Biochemist: The target is a bacterial addiction module antidote protein of the HigA family: MKKLKPVSPGELLLEEFLKPMAISRYRLAKEIEVPAQRIGDIVAGKRGVSADTDLRLCRFFGLSNGYWLRAQAAHDSELAERALGAQLQRIRPWSARPAPLAPRPKNTSLLRLNRHD

The starting binder is a nanobody, numbered sequentially along its chain: QVQLVESGGGLVQPGGSLRLSCVASGFTLSSGSFKAVGWFRQAPGKEREGLSAIRLNPGGLTSYSDSVKGRFTISRDNAKNTVYLQMNSLKPEDTAVYYCVAMEVLGFRVNTYWGQGTQVTVSS

Structure prediction before any mutation:
Amino acid sequence: MKKLKPVSPGELLLEEFLKPMAISRYRLAKEIEVPAQRIGDIVAGKRGVSADTDLRLCRFFGLSNGYWLRAQAAHDSELAERALGAQLQRIRPWSARPAPLAPRPKNTSLLRLNRHD
Amino acid sequence: QVQLVESGGGLVQPGGSLRLSCVASGFTLSSGSFKAVGWFRQAPGKEREGLSAIRLNPGGLTSYSDSVKGRFTISRDNAKNTVYLQMNSLKPEDTAVYYCVAMEVLGFRVNTYWGQGTQVTVSS
């Protein structure tokens, strides 16, 4: 087992917030005014975090807006990177090729980079 | 450096009361990146059990596990940088090491800090 699975926003919510704070999923759903099934689905990894849910969670926990969306983006990007692997290497970055070299003068010196004679 | 130091444990008879204290240093209860302080316990041969927490920012909200609800009360004194657990109607089943735990959020990183624990023994 070479790498651990990246932490999902649901796993983050359950393991780092709800469990340490002794807050049930039902209590959280009530406090942020969403259906309890939404929290359960998020925790189980069956549902992503929407902007609406992010704002509600951030208000409740005193976090900067977008906290859960950023956690989700990090998770999804890492999974996609692992899945794409070699496919990404086939994509040539815009600036991966060096600019064409100027024609070399007869007397070449690393200290003379100016071609204008 | 963040530190949590528990005190107030000891031996008590069934039906008795104890008040645990958790003195925090290296952060203040009234602000910042610390979002909650709570209490866990661990009895011999059992896993750690979350008991109660108080939300610091935004403040005022408390939570309790079903096993202690109605018997234990969490509170804080910001001036003393201290969180308390008032434990009433103690039972032999409450015998455990009690830990103070703080949750810090920096960006999206969550850091959890534990105290050294204080022993509570409920016995005749």
């Amino acid at each position: 087992m070479k790498k651990l699975k990246p932490v999902s926003p649901g796993e983050l919510l359950l393991e780092e917030f709800l469990k340490p704070m002794a807050i049930s999923r039902y209590r959280l759903a009530k406090e942020i005014e969403v259906p309890a099934q939404r929290i359960g689905d998020i925790v189980a990894g069956k549902r992503g975090v929407s902007a609406d849910t992010d704002l509600r969670l951030c208000r409740f926990f005193g976090l900067s807006n977008g906290y859960w969306l950023r956690a989700q983006a990090a998770h999804d990007s890492e999974l996609a990177e692992r899945a794409l692997g070699a496919q990404l290497q086939r994509i040539r970055p815009w600036s991966a090729r060096p600019a064409p070299l100027a024609p070399r003068p007869k007397n070449t010196s690393l200290l003379r980079l100016n071609r204008h004679d | 450096q963040v530190q949590l130091v528990e005190s107030g444990g000891g031996l008590v008879q069934p039906g008795g009361s104890l008040r645990l204290s958790c003195v925090a240093s290296g952060f203040t209860l009234s602000s910042g990146s610390f979002k909650a302080v709570g209490w866990f316990r661990q009895a011999p041969g059992k896993e750690r059990e979350g008991l109660s927490a108080i939300r610091l920012n935004p403040g005022g909200l408390t939570s309790y596990s079903d096993s202690v609800k109605g018997r234990f009360t969490i509170s804080r004194d910001n001036a003393k940088n201290t969180v308390y657990l008032q434990m009433n109607s103690l039972k032999p089943e409450d015998t455990a090491v009690y830990y103070c735990v703080a949750m810090e959020v920096l960006g999206f990183r969550v850091n959890t800090y534990w105290g050294q624990g204080t022993q509570v023994t409920v016995s005749s």

Structural biologist: All the structures and effects on binding described here come from computational prediction, not laboratory measurement.

Biochemist: Give me a call on Leu61Phe in the binder's CDR2: keep, cut, or indifferent?

Structural biologist: Keep; predicted binding improves, making this the best design so far. Leucine rests against the target's Arg27 and Phe60. Phenylalanine retains both and also reaches Ile23 and Glu31. Its broad, flat ring probably covers more of this patch, where even the charged residues offer hydrocarbon stems to pack against.

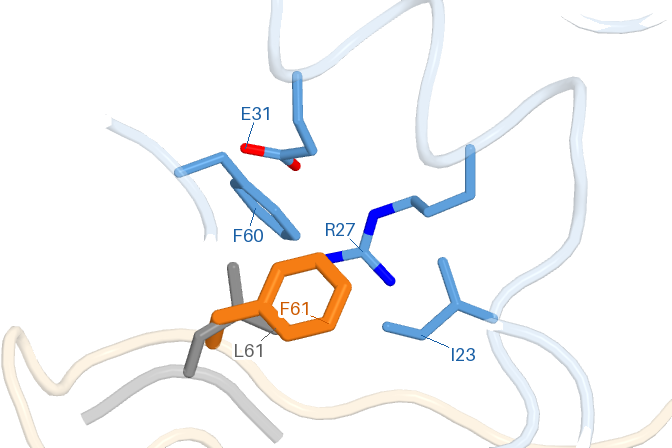
Leu61Phe, with the old side chain in gray, the new one in orange, and target residues Ile23, Arg27, Glu31 and Phe60 in blue. These views use one predicted model apiece and draw its polar contacts as dashes; the text goes by what most predictions agree on, which may be fewer bonds.

Biochemist: Does Ala53Val, also in CDR2, bind less or more avidly than the best design so far?

Structural biologist: Far less avidly, by prediction, so alanine stays. Its methyl group sits against the target's Met21, whereas valine yields no reliable bound arrangement. There may be too little room for a branched side chain.

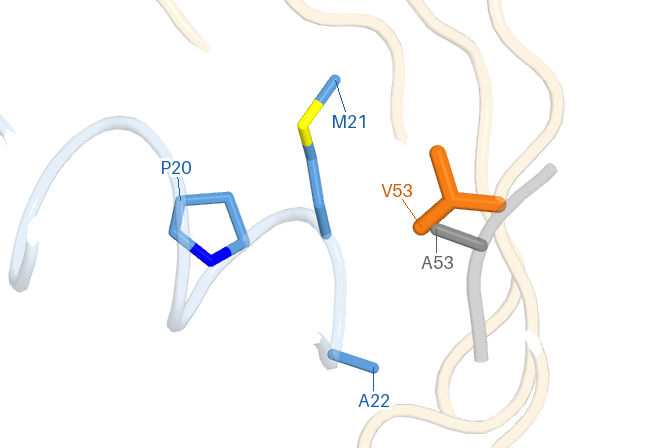
Ala53Val beside target residues Pro20, Met21 and Ala22.

Biochemist: Is Met103Phe, in CDR3, predicted to be an improvement?

Structural biologist: Yes, an improvement, and it is carried forward with Leu61Phe. Methionine touches the target's Phe17 and Met21; phenylalanine lies against Pro20 and Met21. The binder's Phe108 also picks up the target's Ala71. Aromatic rings often stack well on proline, which may explain the benefit.

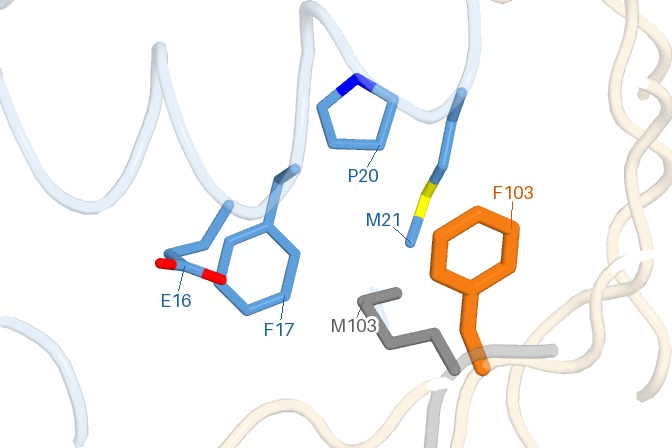
Met103Phe with target residues Glu16, Phe17, Pro20 and Met21.

Biochemist: With Phe103 in place, what consequence does the binder's Phe61Leu have?

Structural biologist: Predicted binding becomes much weaker, so phenylalanine stays. The ring spans the target's Ile23, Arg27, Glu31 and Phe60, while leucine now makes no lasting contact. The new ring in CDR3 apparently cannot make up for losing this one.

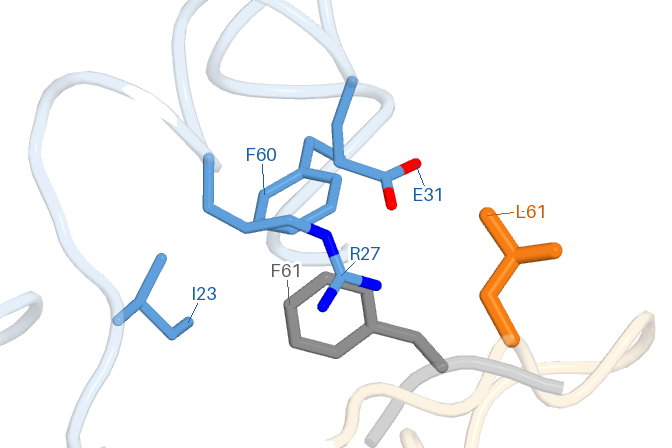
Phe61Leu with target residues Ile23, Arg27, Glu31 and Phe60.

Biochemist: Tell me whether Phe61Val, at the same position, gains or loses affinity.

Structural biologist: It loses a great deal of predicted affinity and is dropped. No dependable complex emerges, so I cannot describe valine's contacts. It is hydrophobic, but probably too short to bridge the patch that phenylalanine covers.

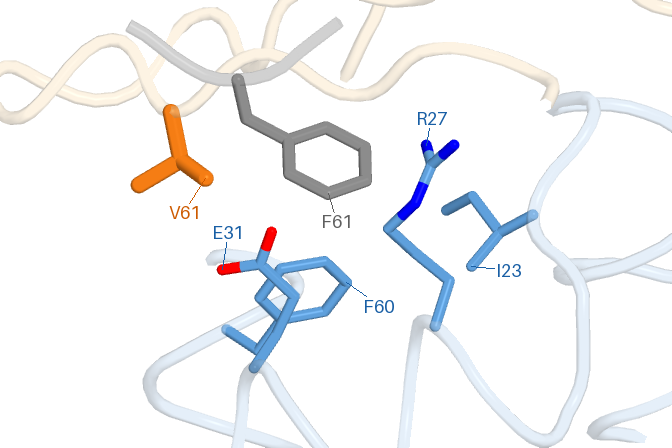
Phe61Val near target residues Ile23, Arg27, Glu31 and Phe60.

Biochemist: Could Phe103Glu give the binder a tighter hold?

Structural biologist: No, a far looser hold is expected, and Phe103 remains. With glutamate, the binder cannot be placed with any certainty. The likely trouble is that a charged group, which prefers water, replaces a ring covering the target's nonpolar Pro20 and Met21. The target's nearby Glu16 may also repel it.

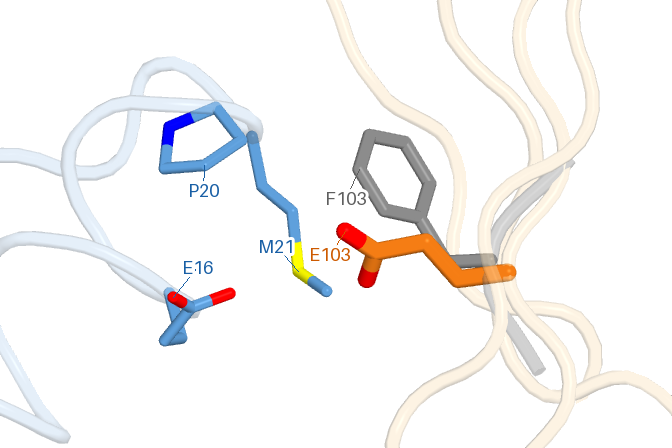
Phe103Glu laid onto the earlier design's pose, with target residues Glu16, Pro20 and Met21.

Biochemist: What is your call on Val110Arg in CDR3: keep, cut, or indifferent?

Structural biologist: Indifferent; computed binding is about flat, so valine stays. Valine contacts the target's Glu16 and Phe17. Arginine keeps those, reaches Leu12 and forms a hydrogen bond to Tyr67, but the binder's Val105 loses touch with the target's Phe17. The gains and the loss may cancel.

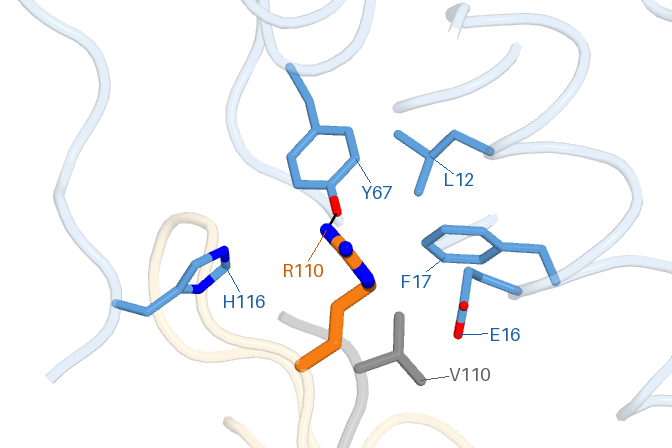
Val110Arg with target residues Leu12, Glu16, Phe17, Tyr67 and His116.

Biochemist: Does the Gly107Met design bind less or more avidly?

Structural biologist: Much less avidly in the prediction, so glycine is retained. This CDR3 residue only grazes the target's Tyr67, and methionine leaves the binding arrangement unresolved. The loop may need a backbone shape that glycine allows, or lack space for a side chain; the contacts cannot tell us which.

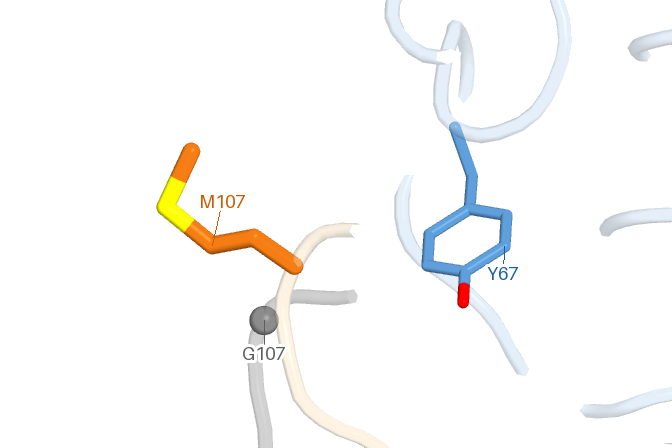
Gly107Met beside target residue Tyr67.

Biochemist: Is Thr62Lys, in CDR2, predicted to improve on the best design so far?

Structural biologist: No, it is a large step backward, and threonine stays. The backbone of Thr62 hydrogen-bonds to the target's Arg27. Lysine has no persistent contact, although elsewhere the binder's Phe108 gains the target's Leu12. A positive charge near Arg27 may be unwelcome, but since the lost bond involves the backbone, a shifted loop is also plausible.

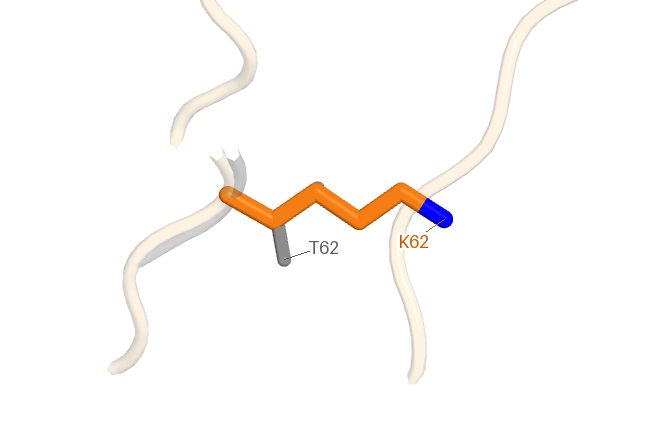
Thr62Lys, with the old binder laid onto the new pose and no target residue near enough to draw.

Biochemist: What does Arg55Leu, in the same loop, do to binding?

Structural biologist: Modelled binding becomes much stronger, and the change joins Leu61Phe + Met103Phe in the best design so far. Arginine hydrogen-bonds to the backbone of the target's Phe60, while leucine nestles against the target's Phe60 and Phe61. The binder's Asn57 now bonds to the Phe60 backbone instead, and its Val110 gains a backbone hydrogen bond to the target's Glu16. The design seems to win hydrophobic packing without leaving a polar group unpaired.

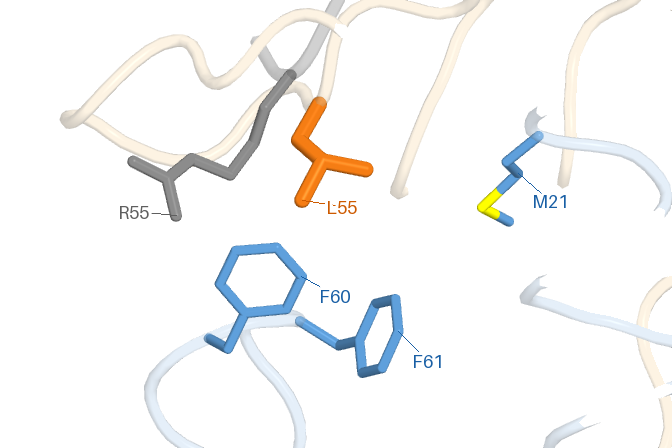
Arg55Leu with target residues Met21, Phe60 and Phe61.

Biochemist: Does the binder gain or lose affinity with Leu55Met?

Structural biologist: It loses predicted affinity, so leucine stays. Methionine keeps the target's Phe61 but misses Phe60. Hydrogen bonds from the binder's Asn57, Gly107 and Val110 to the target's Phe60, Tyr67 and Glu16, respectively, also disappear, though the binder's Phe108 gains a backbone bond to Tyr67. Leucine's branched shape probably fits the two rings better than a flexible, unbranched chain.

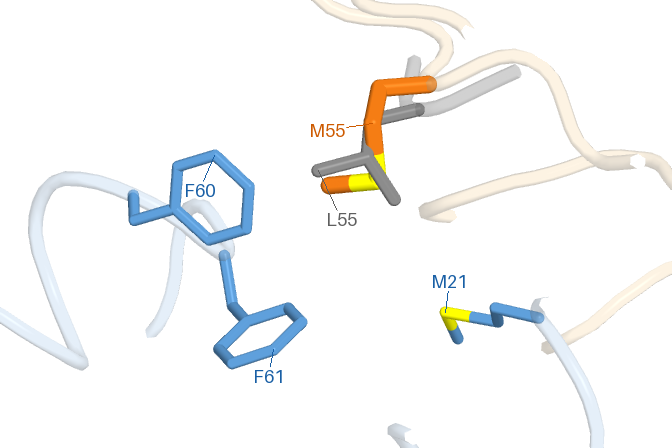
Leu55Met beside target residues Met21, Phe60 and Phe61.

Biochemist: Could Thr112Arg, in CDR3, tighten the hold on the target?

Structural biologist: No, the expected hold stays similar, and the change is not taken up. Threonine has no consistent partner. Arginine forms a salt bridge with the target's Glu16, hydrogen-bonds to the Glu15 backbone and leans on Pro20, while the binder's Val110 loses its backbone bond to Glu16. That loss, with the cost of ordering arginine and stripping away its water, may offset the new contacts.

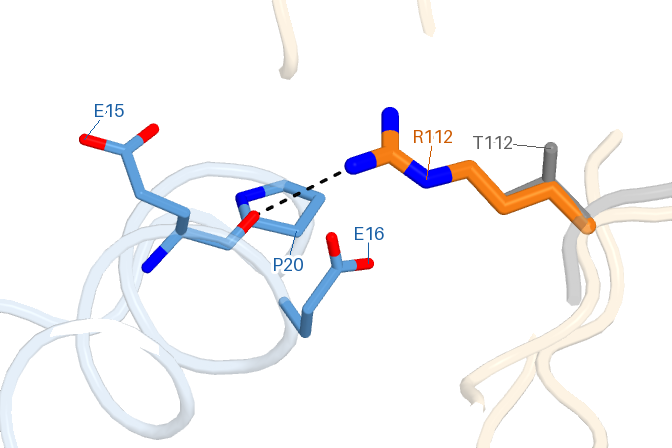
Thr112Arg with target residues Glu15, Glu16 and Pro20.

Biochemist: Give me a call on the binder's Phe61Met: keep, cut, or indifferent?

Structural biologist: Cut; predicted binding worsens. Methionine touches the same target residues as phenylalanine, namely Ile23, Arg27, Glu31 and Phe60, so the local contacts do not explain it. Elsewhere, the binder's Val110 loses its backbone bond to the target's Glu16. A rigid ring may fill the patch more snugly than a flexible chain.

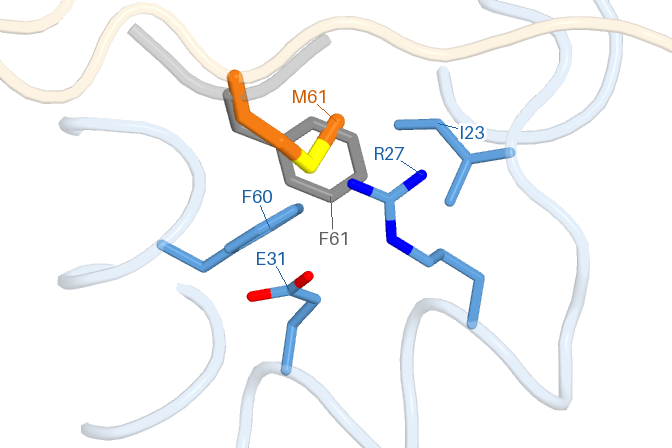
Phe61Met with target residues Ile23, Arg27, Glu31 and Phe60.

Biochemist: With Ala36Pro in CDR1, does the nanobody bind less or more avidly?

Structural biologist: Far less avidly, as computed, so alanine remains. Both residues touch the target's Met21, but with proline the binder's neighboring Lys35 loses its hydrogen bond to the target's Gly62 backbone and its packing against Leu63. The binder's Phe34 gains the target's Met21 and Phe61, and its Phe108 gains the target's Leu12, without compensating. Proline's constrained backbone probably pulls Lys35 out of place.

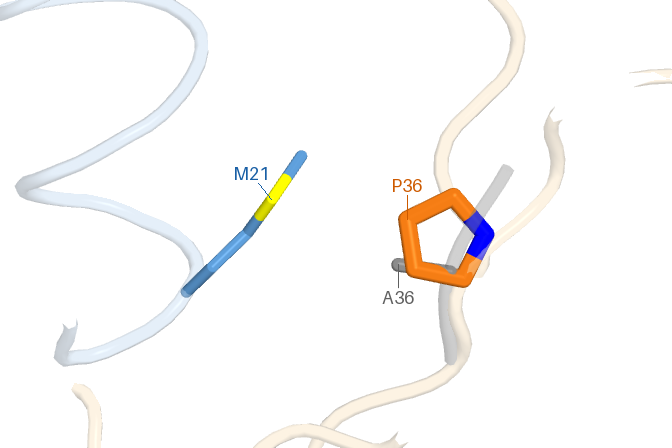
Ala36Pro beside target residue Met21.

Biochemist: Is the binder's Phe61Ile predicted to be an improvement?

Structural biologist: No, a step backward, and it is set aside. Isoleucine keeps the target's Phe60 but gives up Ile23, Arg27 and Glu31. The binder's Ser63 and Phe108 also lose their packing against the target's Ile23 and Tyr67, respectively, and the backbone bond from Val110 to the target's Glu16 goes. Branching close to the backbone seems a poor substitute for the ring's reach.

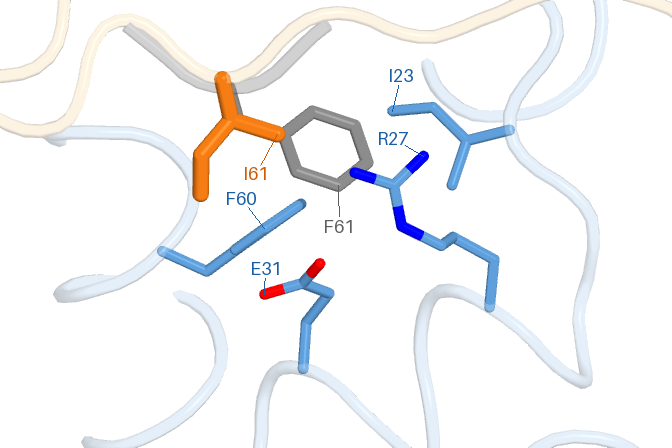
Phe61Ile near target residues Ile23, Arg27, Glu31 and Phe60.

Biochemist: What consequence does Phe61Leu have now that the binder carries Leu55?

Structural biologist: Modelled binding again becomes much weaker, so phenylalanine stays. Leucine here touches the target's Arg27, Glu31 and Phe60 but misses Ile23, as does the binder's Ser63. At the target's Tyr67, the binder's Gly107 loses its backbone bond, and Phe108 trades packing for a backbone bond. The preference for the ring thus persists across different backgrounds.

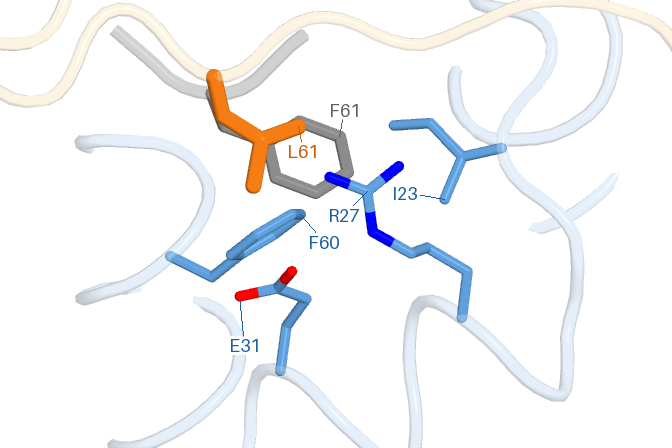
Phe61Leu beside target residues Ile23, Arg27, Glu31 and Phe60.

Biochemist: Tell me whether Phe103Arg gains or loses affinity.

Structural biologist: It loses predicted affinity by a wide margin and is not kept. Arginine still touches the target's Pro20, and adds a salt bridge to Glu16 and a hydrogen bond to that residue's backbone, but it leaves Met21. The binder's Leu55 picks up Met21, while its Ser63 loses the target's Ile23, and its Gly107 and Val110 lose their backbone bonds. Pairing charges apparently cannot replace the ring's nonpolar cover.

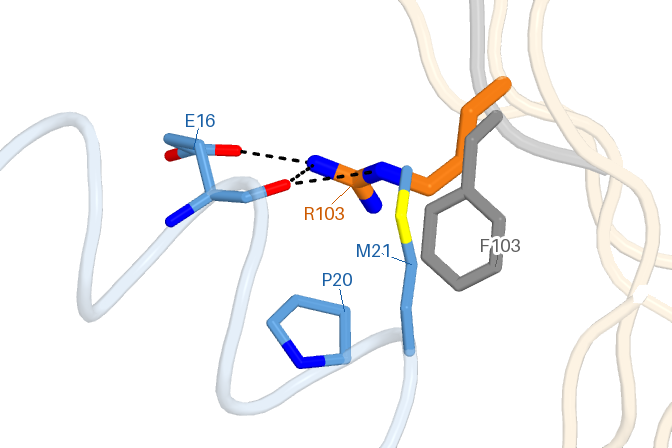
Phe103Arg with target residues Glu16, Pro20 and Met21.

Biochemist: Which design ranks best overall?

Structural biologist: Arg55Leu + Leu61Phe + Met103Phe, which has a confidently modelled interface and is predicted to bind far better than the start. Its sequence is: QVQLVESGGGLVQPGGSLRLSCVASGFTLSSGSFKAVGWFRQAPGKEREGLSAILLNPGGFTSYSDSVKGRFTISRDNAKNTVYLQMNSLKPEDTAVYYCVAFEVLGFRVNTYWGQGTQVTVSS

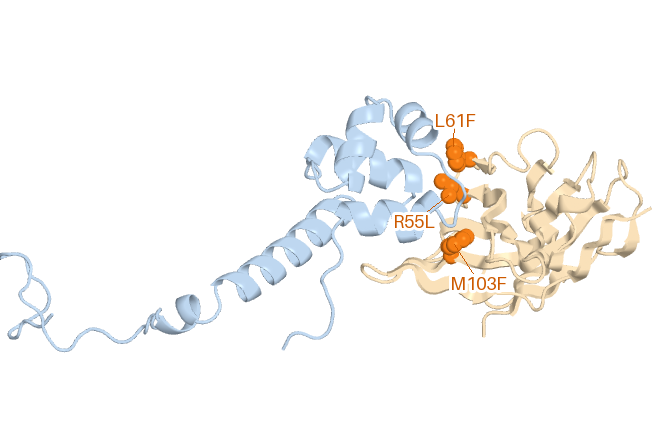
The whole final complex, with the target in pale blue, the binder in pale orange, and the side chains changed by Arg55Leu + Leu61Phe + Met103Phe as orange spheres.

Biochemist: What does this target want from a binder?

Structural biologist: The predictions favor hydrophobic side chains of the appropriate shape at three binder positions. At 61, phenylalanine spans the target's Ile23, Arg27, Glu31 and Phe60, and outranks leucine, isoleucine, valine and methionine. At 103, phenylalanine covers the target's Pro20 and Met21. At 55, leucine meets the target's Phe60 and Phe61, and does better than arginine or methionine.

Around these, the predictions favor keeping the binder's small Ala36 and Ala53 against the target's Met21, and its Gly107 beside the target's Tyr67. The binder's Phe40, Val105, Phe108 and Val110 extend the nonpolar surface, while its Lys35, Asn57, Thr62 and Ser63 supply hydrogen bonds involving the backbone of one chain or the other.

They argue against either charge at binder position 103, lysine at 62, proline at 36, and added bulk at 53 or 107. Arginine at 110 or 112 adds contacts with no clear predicted benefit, so weigh each new contact against what the rest of the interface gives up.